The target is a bacterial protein annotated as a peptidase, or possibly one domain of it, and the site is a largely helical patch on its surface.

Target sequence: MIRNFRSRTLRRLMERGEARRIHPQHRARVRDILVRLNASATPDDMNLPGFRLHPLKGEQAGYWAVTVSANWRVIFRFEEGHAADVDYLDYH

Starting nanobody (VHH): EVQLVESGGRLVRTGGSLRLSCAASGFTDSINMMGWFRQAPGKEREVVAAIERSDGFTWHADFVKGRFTISRDNAKNTVYLQMNSLKPEDTAVYYCAASKKILVVRRRDYDYWGQGTQVTVSS

The predicted pose of the binder on its target:
Amino acid sequence: MIRNFRSRTLRRLMERGEARRIHPQHRARVRDILVRLNASATPDDMNLPGFRLHPLKGEQAGYWAVTVSANWRVIFRFEEGHAADVDYLDYH
Amino acid sequence: EVQLVESGGRLVRTGGSLRLSCAASGFTDSINMMGWFRQAPGKEREVVAAIERSDGFTWHADFVKGRFTISRDNAKNTVYLQMNSLKPEDTAVYYCAASKKILVVRRRDYDYWGQGTQVTVSS
């Protein structure tokens, strides 16, 4: 299960169903990522075809990333079997 | 209270097609997600597909992608499962389910369940 979001955009999607702040061509992919993250207990549960799951380094050590598009990622960490600090970032 | 009634389960041959229906009634305003689950004899109930009530987002389990399609008719509070290219492995009781949550696909995230409809795929 997802415990919390750093992304206000993703939080509003999960709490209110508001997708308008997500780029239209990303909406289905973001929802698919969140559905699977809600069903996940470990980062390996997100190791799915096309997601390009990988760990982050440096200041984001402990986070994992999956690909929304070429520049866009959903990032998260796991604590006590739950996804936490879920964020939606554009990596120019 | 929410009631879910499935229909359309029957015997079909391998390679055949079938459409299941689930009508929701009662206090449905709190329903945000609807889905189809299946249970073969001796196996655990597993998600097949799910759909958001408001935005129409659909999700399909990997084992049915390209063969099964979930859809909805919000005016009738009804969801459908179109099943194509059926295999003997698809033989199961199919359950309609509904949740107050969105973007959920685990059995335990679903609050309301139908009685199930039997689908049997013969060789």

Numbering runs sequentially along each chain and follows no antibody scheme. The target's site comprises the helical residues L13 to R16, A28, R31, D32, L34 to R36, N38 and A39, plus G17 and A19 in loops. All structures and outcomes here are predicted from models of the complex, and none is measured. Each trial alters the baseline, the best design so far, and is compared with it.

Trial 1 makes the substitution L103I in CDR3. The leucine lies against target L13, M14, R31, L34 and V35, and its backbone hydrogen-bonds to N38. The change is computed to be strongly unfavorable, and no reliable complex emerges. Isoleucine is equally large but branches nearer the backbone, so shape probably matters here.

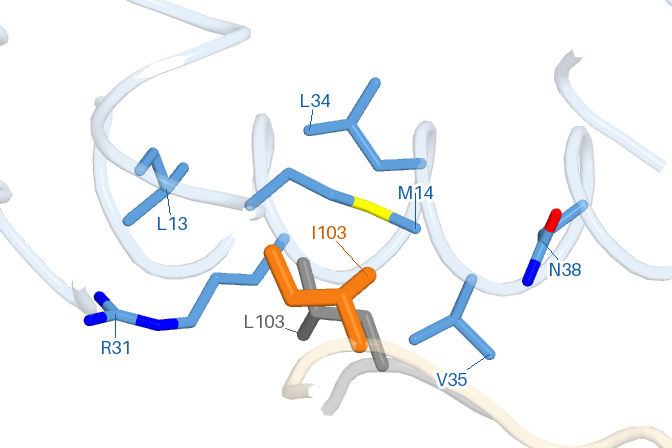
L103I with target L13, M14, R31, L34, V35 and N38, showing the old side chain in gray, the new in orange and the target's residues in blue. The close-ups each come from a single predicted structure, whose polar contacts are dashed; the text counts only contacts that most of the models share.

Trial 2, F57R, replaces a CDR2 ring that rests on target A28, R31, D32 and V35. It is computed to be highly unfavorable, leaving the binder's placement uncertain. Arginine may cover this helix poorly while bringing a like charge near target R31.

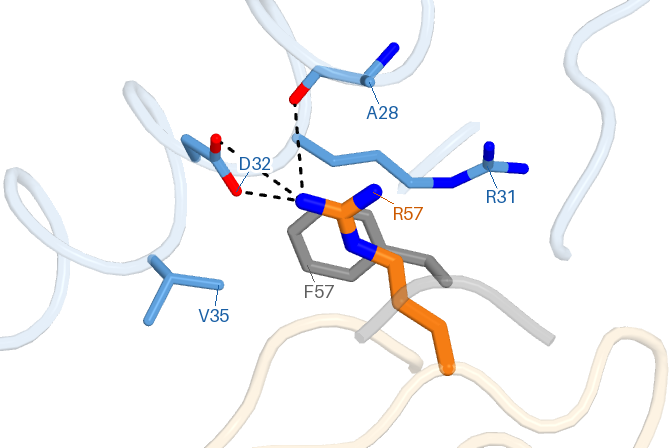
F57R with target A28, R31, D32 and V35.

Trial 3 is W59E, where the CDR2 tryptophan hydrogen-bonds to target D32 and touches V35. The computed result is very unfavorable, with no dependable binding mode. Glutamate cannot donate that bond and would plausibly repel the aspartate.

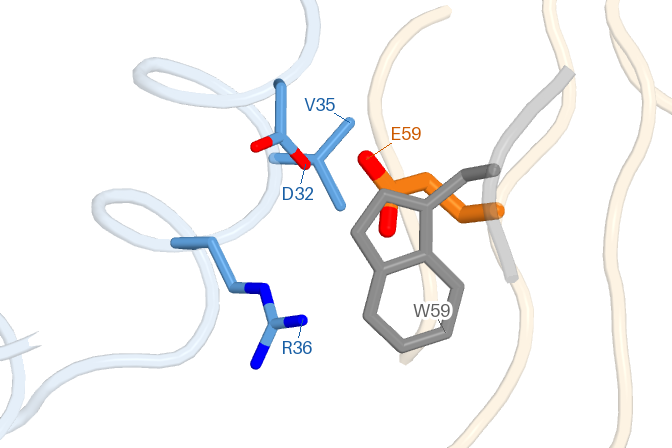
W59E with target D32, V35 and R36.

Trial 4 combines E52Y/F57Y/L103I. In CDR2, E52 forms a salt bridge with target R31, which binder F57 and L103 also touch. The set is computed to be strongly unfavorable and yields no trustworthy complex. L103I alone does the same, so little can be inferred about either tyrosine.

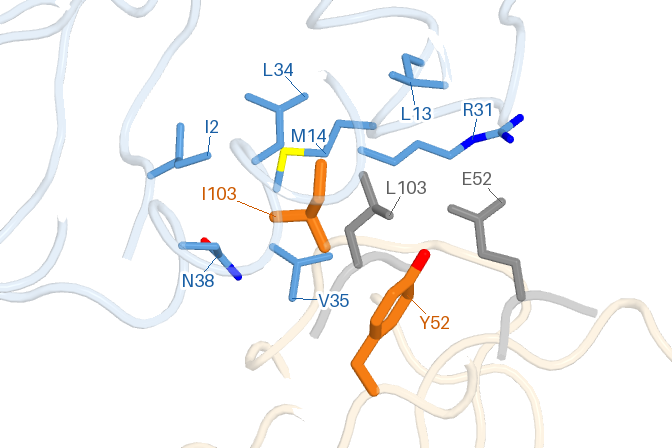
L103I and E52Y with target residues including M14, R31, L34 and V35.

Trial 5, F57Y/L103Y/R106F, alters two residues that meet target V35, along with a CDR3 arginine touching target M1 and A39. Together they are computed to be very unfavorable, and the model cannot settle on a placement. Tyrosine may be too bulky at 103, though its effect is not isolated.

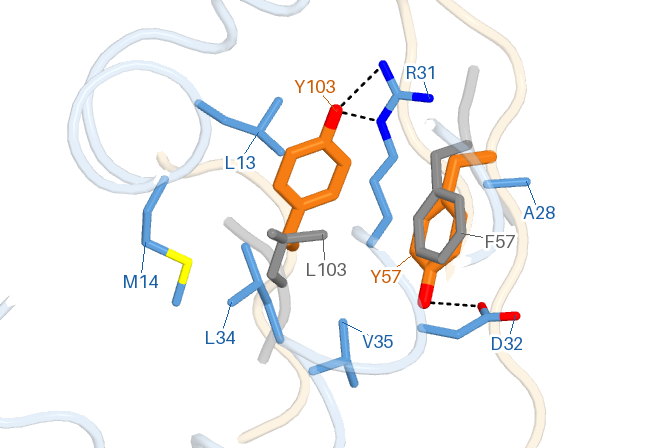
L103Y and F57Y with target residues including M14, R31, D32 and V35.

In trial 6, K101W replaces a CDR3 lysine that only grazes target M1. The substitution is computed to be highly unfavorable, without a reliable complex. So slight a contact does not explain the loss; perhaps the large ring disturbs the loop.

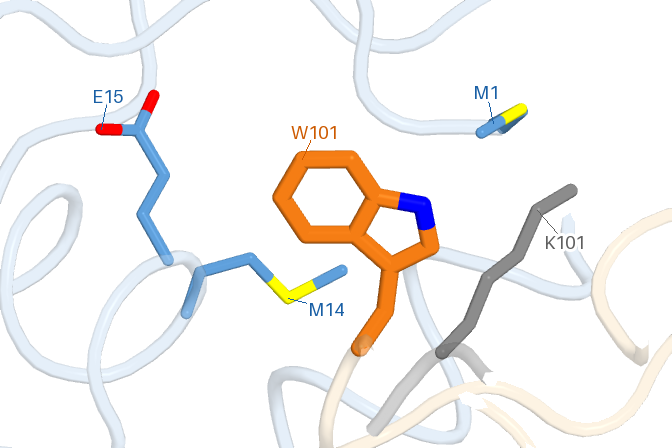
K101W with target M1, M14 and E15.

Trial 7, R106L, changes the arginine lying against target M1 and A39. It is computed to be neutral and is not kept. Leucine retains only the A39 contact, suggesting that neither the charge nor the reach to M1 is essential.

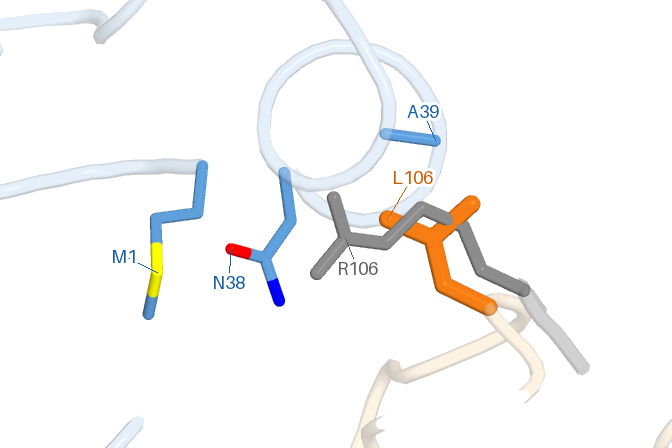
R106L with target M1, N38 and A39.

Trial 8, F57E, returns to the ring covering target A28, R31, D32 and V35. The computed effect is strongly unfavorable, with no convincing arrangement of the chains. Since both charges fare badly here, loss of the aromatic surface is the likely common cause.

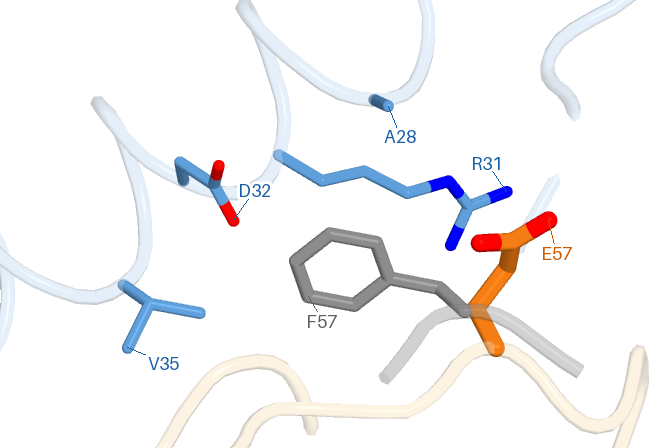
F57E with target A28, R31, D32 and V35.

Trial 9, D55N, neutralizes a CDR2 aspartate that forms a salt bridge with target R31. The computed outcome is essentially unchanged, and the baseline stays. Asparagine merely brushes R31, and binder E52 also stops packing against it. The salt bridge from 55 therefore seems dispensable.

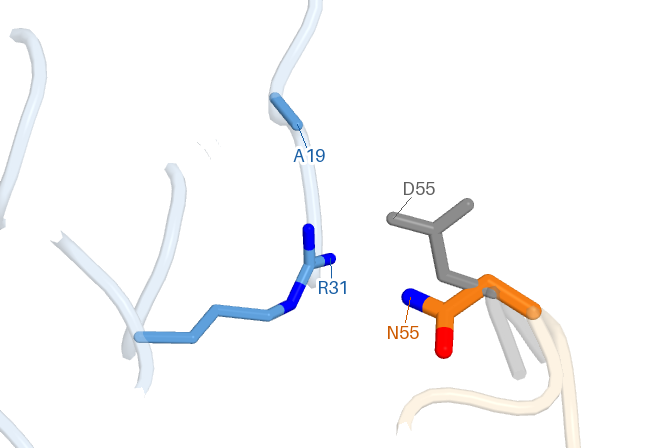
D55N with target A19 and R31.

Trial 10 is D55K/L103H/R106K, affecting the aspartate paired with target R31, the leucine beside target M14 and L34, and the arginine on target M1 and A39. This is computed to be very unfavorable, and the complex is poorly defined. A polar histidine among hydrophobic groups, or a lysine facing R31, could be responsible.

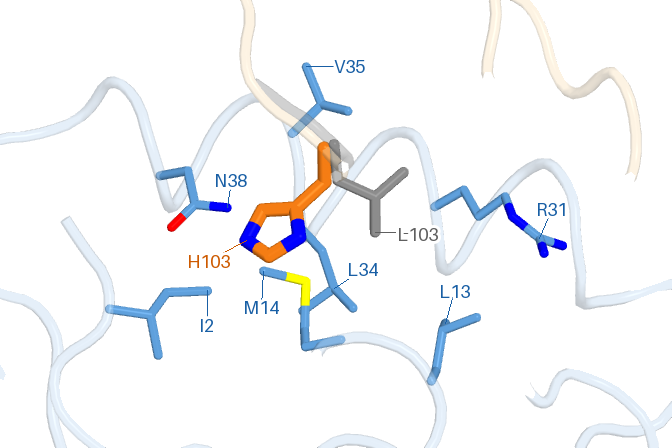
L103H, overlaid on the baseline's pose, with target residues including L13, M14, L34 and V35.

Trial 11, K101Y, revisits the lysine at the edge of target M1. Tyrosine is computed to be unfavorable, though less so than tryptophan, and again gives no secure placement. The contacts offer no explanation, but this loop position may tolerate aromatic rings poorly.

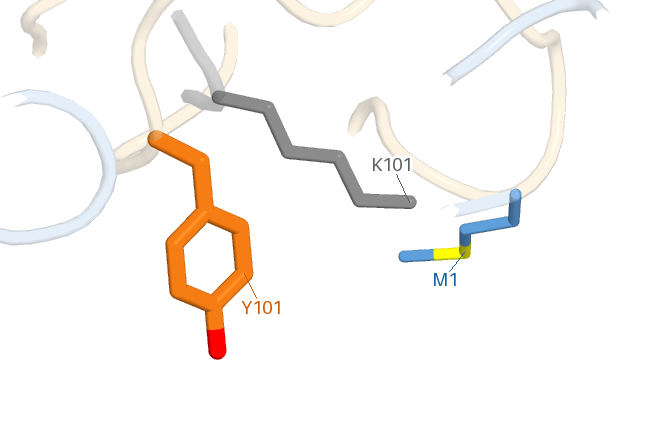
K101Y with target M1.

Trial 12, V105L, lengthens a CDR3 side chain that touches target V35. It is computed to be unfavorable, with no dependable interface to inspect. Leucine lacks valine's branch at the beta carbon, which may help the loop hold its shape.

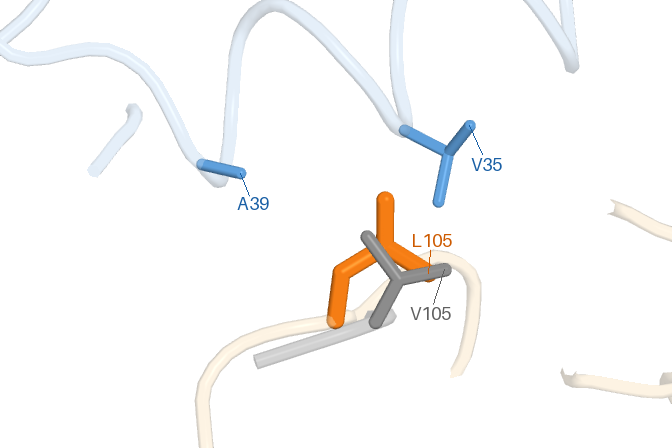
V105L with target V35 and A39.

Trial 13 tests F57Y alone, adding a hydroxyl to the ring over target A28, R31, D32 and V35. It is computed to be favorable and enters the baseline. Tyrosine stays against R31 and V35 and hydrogen-bonds to D32, while the salt bridge from framework D62 to target R36 disappears. Keeping the ring while adding a polar bond probably explains the gain.

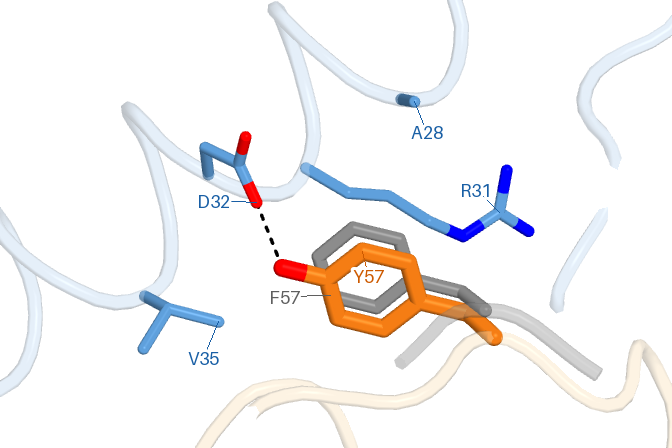
F57Y with target A28, R31, D32 and V35.

Trial 14 is L103K. The leucine now contacts target M14, R31, L34 and V35, still with its backbone bond to N38. Lysine is computed to be highly unfavorable and leaves no credible complex, plausibly because burying a charge on this mostly nonpolar surface is costly.

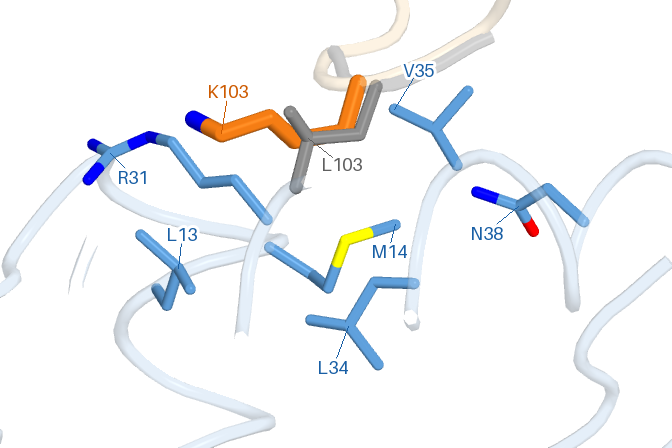
L103K, overlaid on the baseline's pose, with target L13, M14, R31, L34, V35 and N38.

Trial 15, I102F, enlarges a CDR3 residue that touches only target M14. Computed to be strongly favorable, it is carried forward alongside F57Y. The ring extends across target M14, E15, R16 and G17, and this broader coverage apparently outweighs the lost backbone bond from binder L103 to target N38.

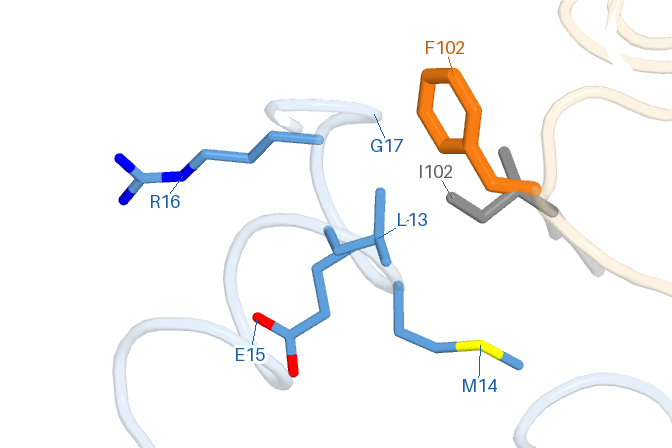
I102F with target L13, M14, E15, R16 and G17.

Trial 16, F102S, exchanges the ring spanning target M14 to G17 for a small polar group. The computed outcome is very unfavorable. Serine touches only M14, with which it forms a backbone-to-backbone hydrogen bond, and binder R106 loses target M1. That bond seems a poor replacement for the ring's packing.

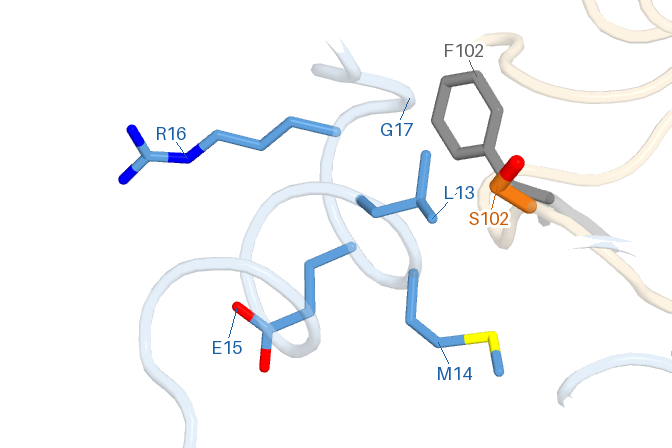
F102S with target L13, M14, E15, R16 and G17.

Trial 17, T58A, trims a CDR2 residue with no persistent target contact. The substitution is computed to be neutral and is not retained. Alanine makes no lasting contact either, so this side chain probably contributes little.

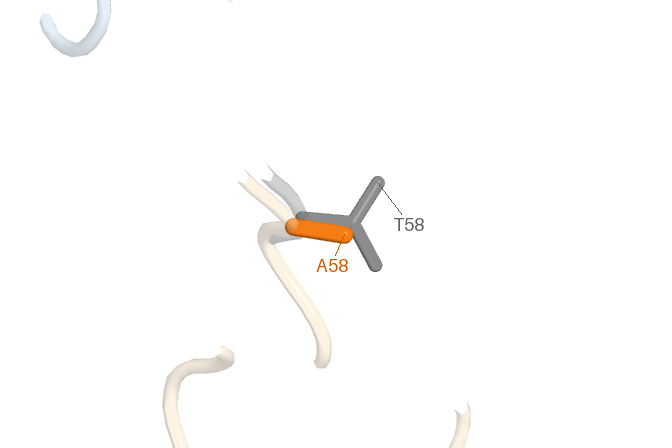
T58A, with no target residue near enough to draw.

Trial 18 combines D55Y/Y57V/R108F. Binder D55 pairs with target R31, Y57 covers the adjoining helix surface and hydrogen-bonds to the side chain and backbone of target D32, and R108 in CDR3 has no regular partner. The combination is computed to be strongly unfavorable, with an uncertain binding mode. Losing the ring at 57 would fit earlier results, but the other substitutions may contribute.

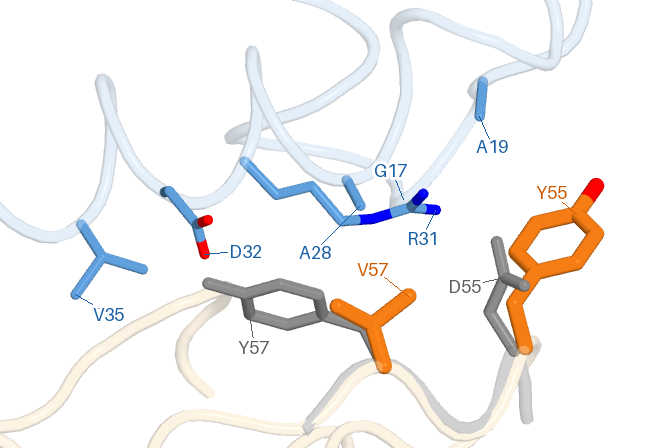
Y57V and D55Y, overlaid on the baseline's pose, with target G17, A19, A28, R31, D32 and V35.

Trial 19 makes S99A/V105I/R106L in CDR3. S99 has no consistent target contact, V105 touches target V35, and R106 meets target M1 and A39. The set is computed to be favorable and becomes the baseline. A99 remains out of contact, I105 reaches both V35 and A39, and L106 keeps A39. Elsewhere, binder D62 regains its salt bridge with target R36, and L103 loses contact with target L13. Isoleucine may help by adding reach while keeping the beta branch, but no single substitution can be credited.

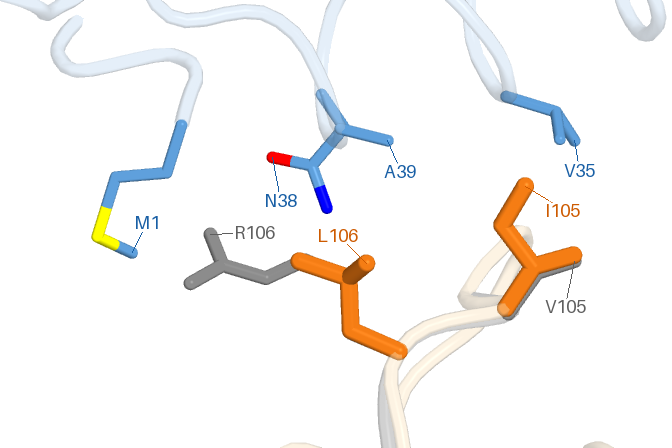
V105I and R106L with target M1, V35, N38 and A39.

The best design overall carries F57Y/S99A/I102F/V105I/R106L. It is computed to be far more favorable than the start, and its interface is predicted with confidence.

Final sequence: EVQLVESGGRLVRTGGSLRLSCAASGFTDSINMMGWFRQAPGKEREVVAAIERSDGYTWHADFVKGRFTISRDNAKNTVYLQMNSLKPEDTAVYYCAAAKKFLVILRRDYDYWGQGTQVTVSS

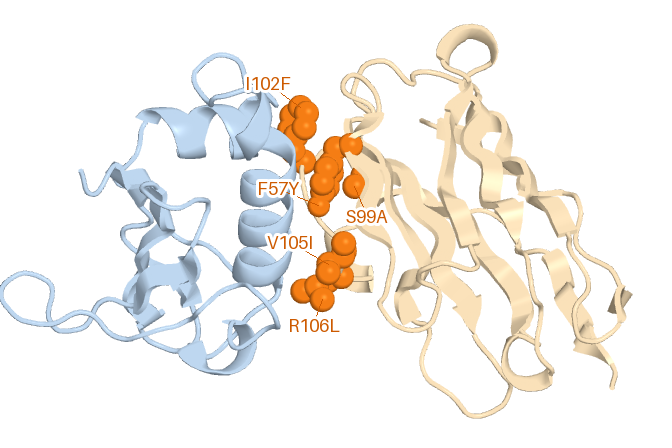
The whole final complex, with the target in pale blue, the binder in pale orange and side chains that differ from the start as orange spheres.

Against this target, the predictions favor closely fitted hydrophobic side chains with polar partners nearby. In CDR3, that means phenylalanine at 102 across target M14 to G17, and leucine at 103 against target M14, R31, L34 and V35. A beta-branched residue appears to suit 105, while 106 accepts arginine or leucine. In CDR2, they favor tyrosine at 57, which both covers the helix and hydrogen-bonds to target D32, and tryptophan at 59 beside target V35 and R36. Binder E52 and D55 pair with target R31, and D62 with target R36, although the bridges from 55 and 62 seem optional. The predictions argue against charged residues at 57, glutamate at 59, aromatic rings at 101, serine at 102, leucine at 105 and replacing L103, even with isoleucine.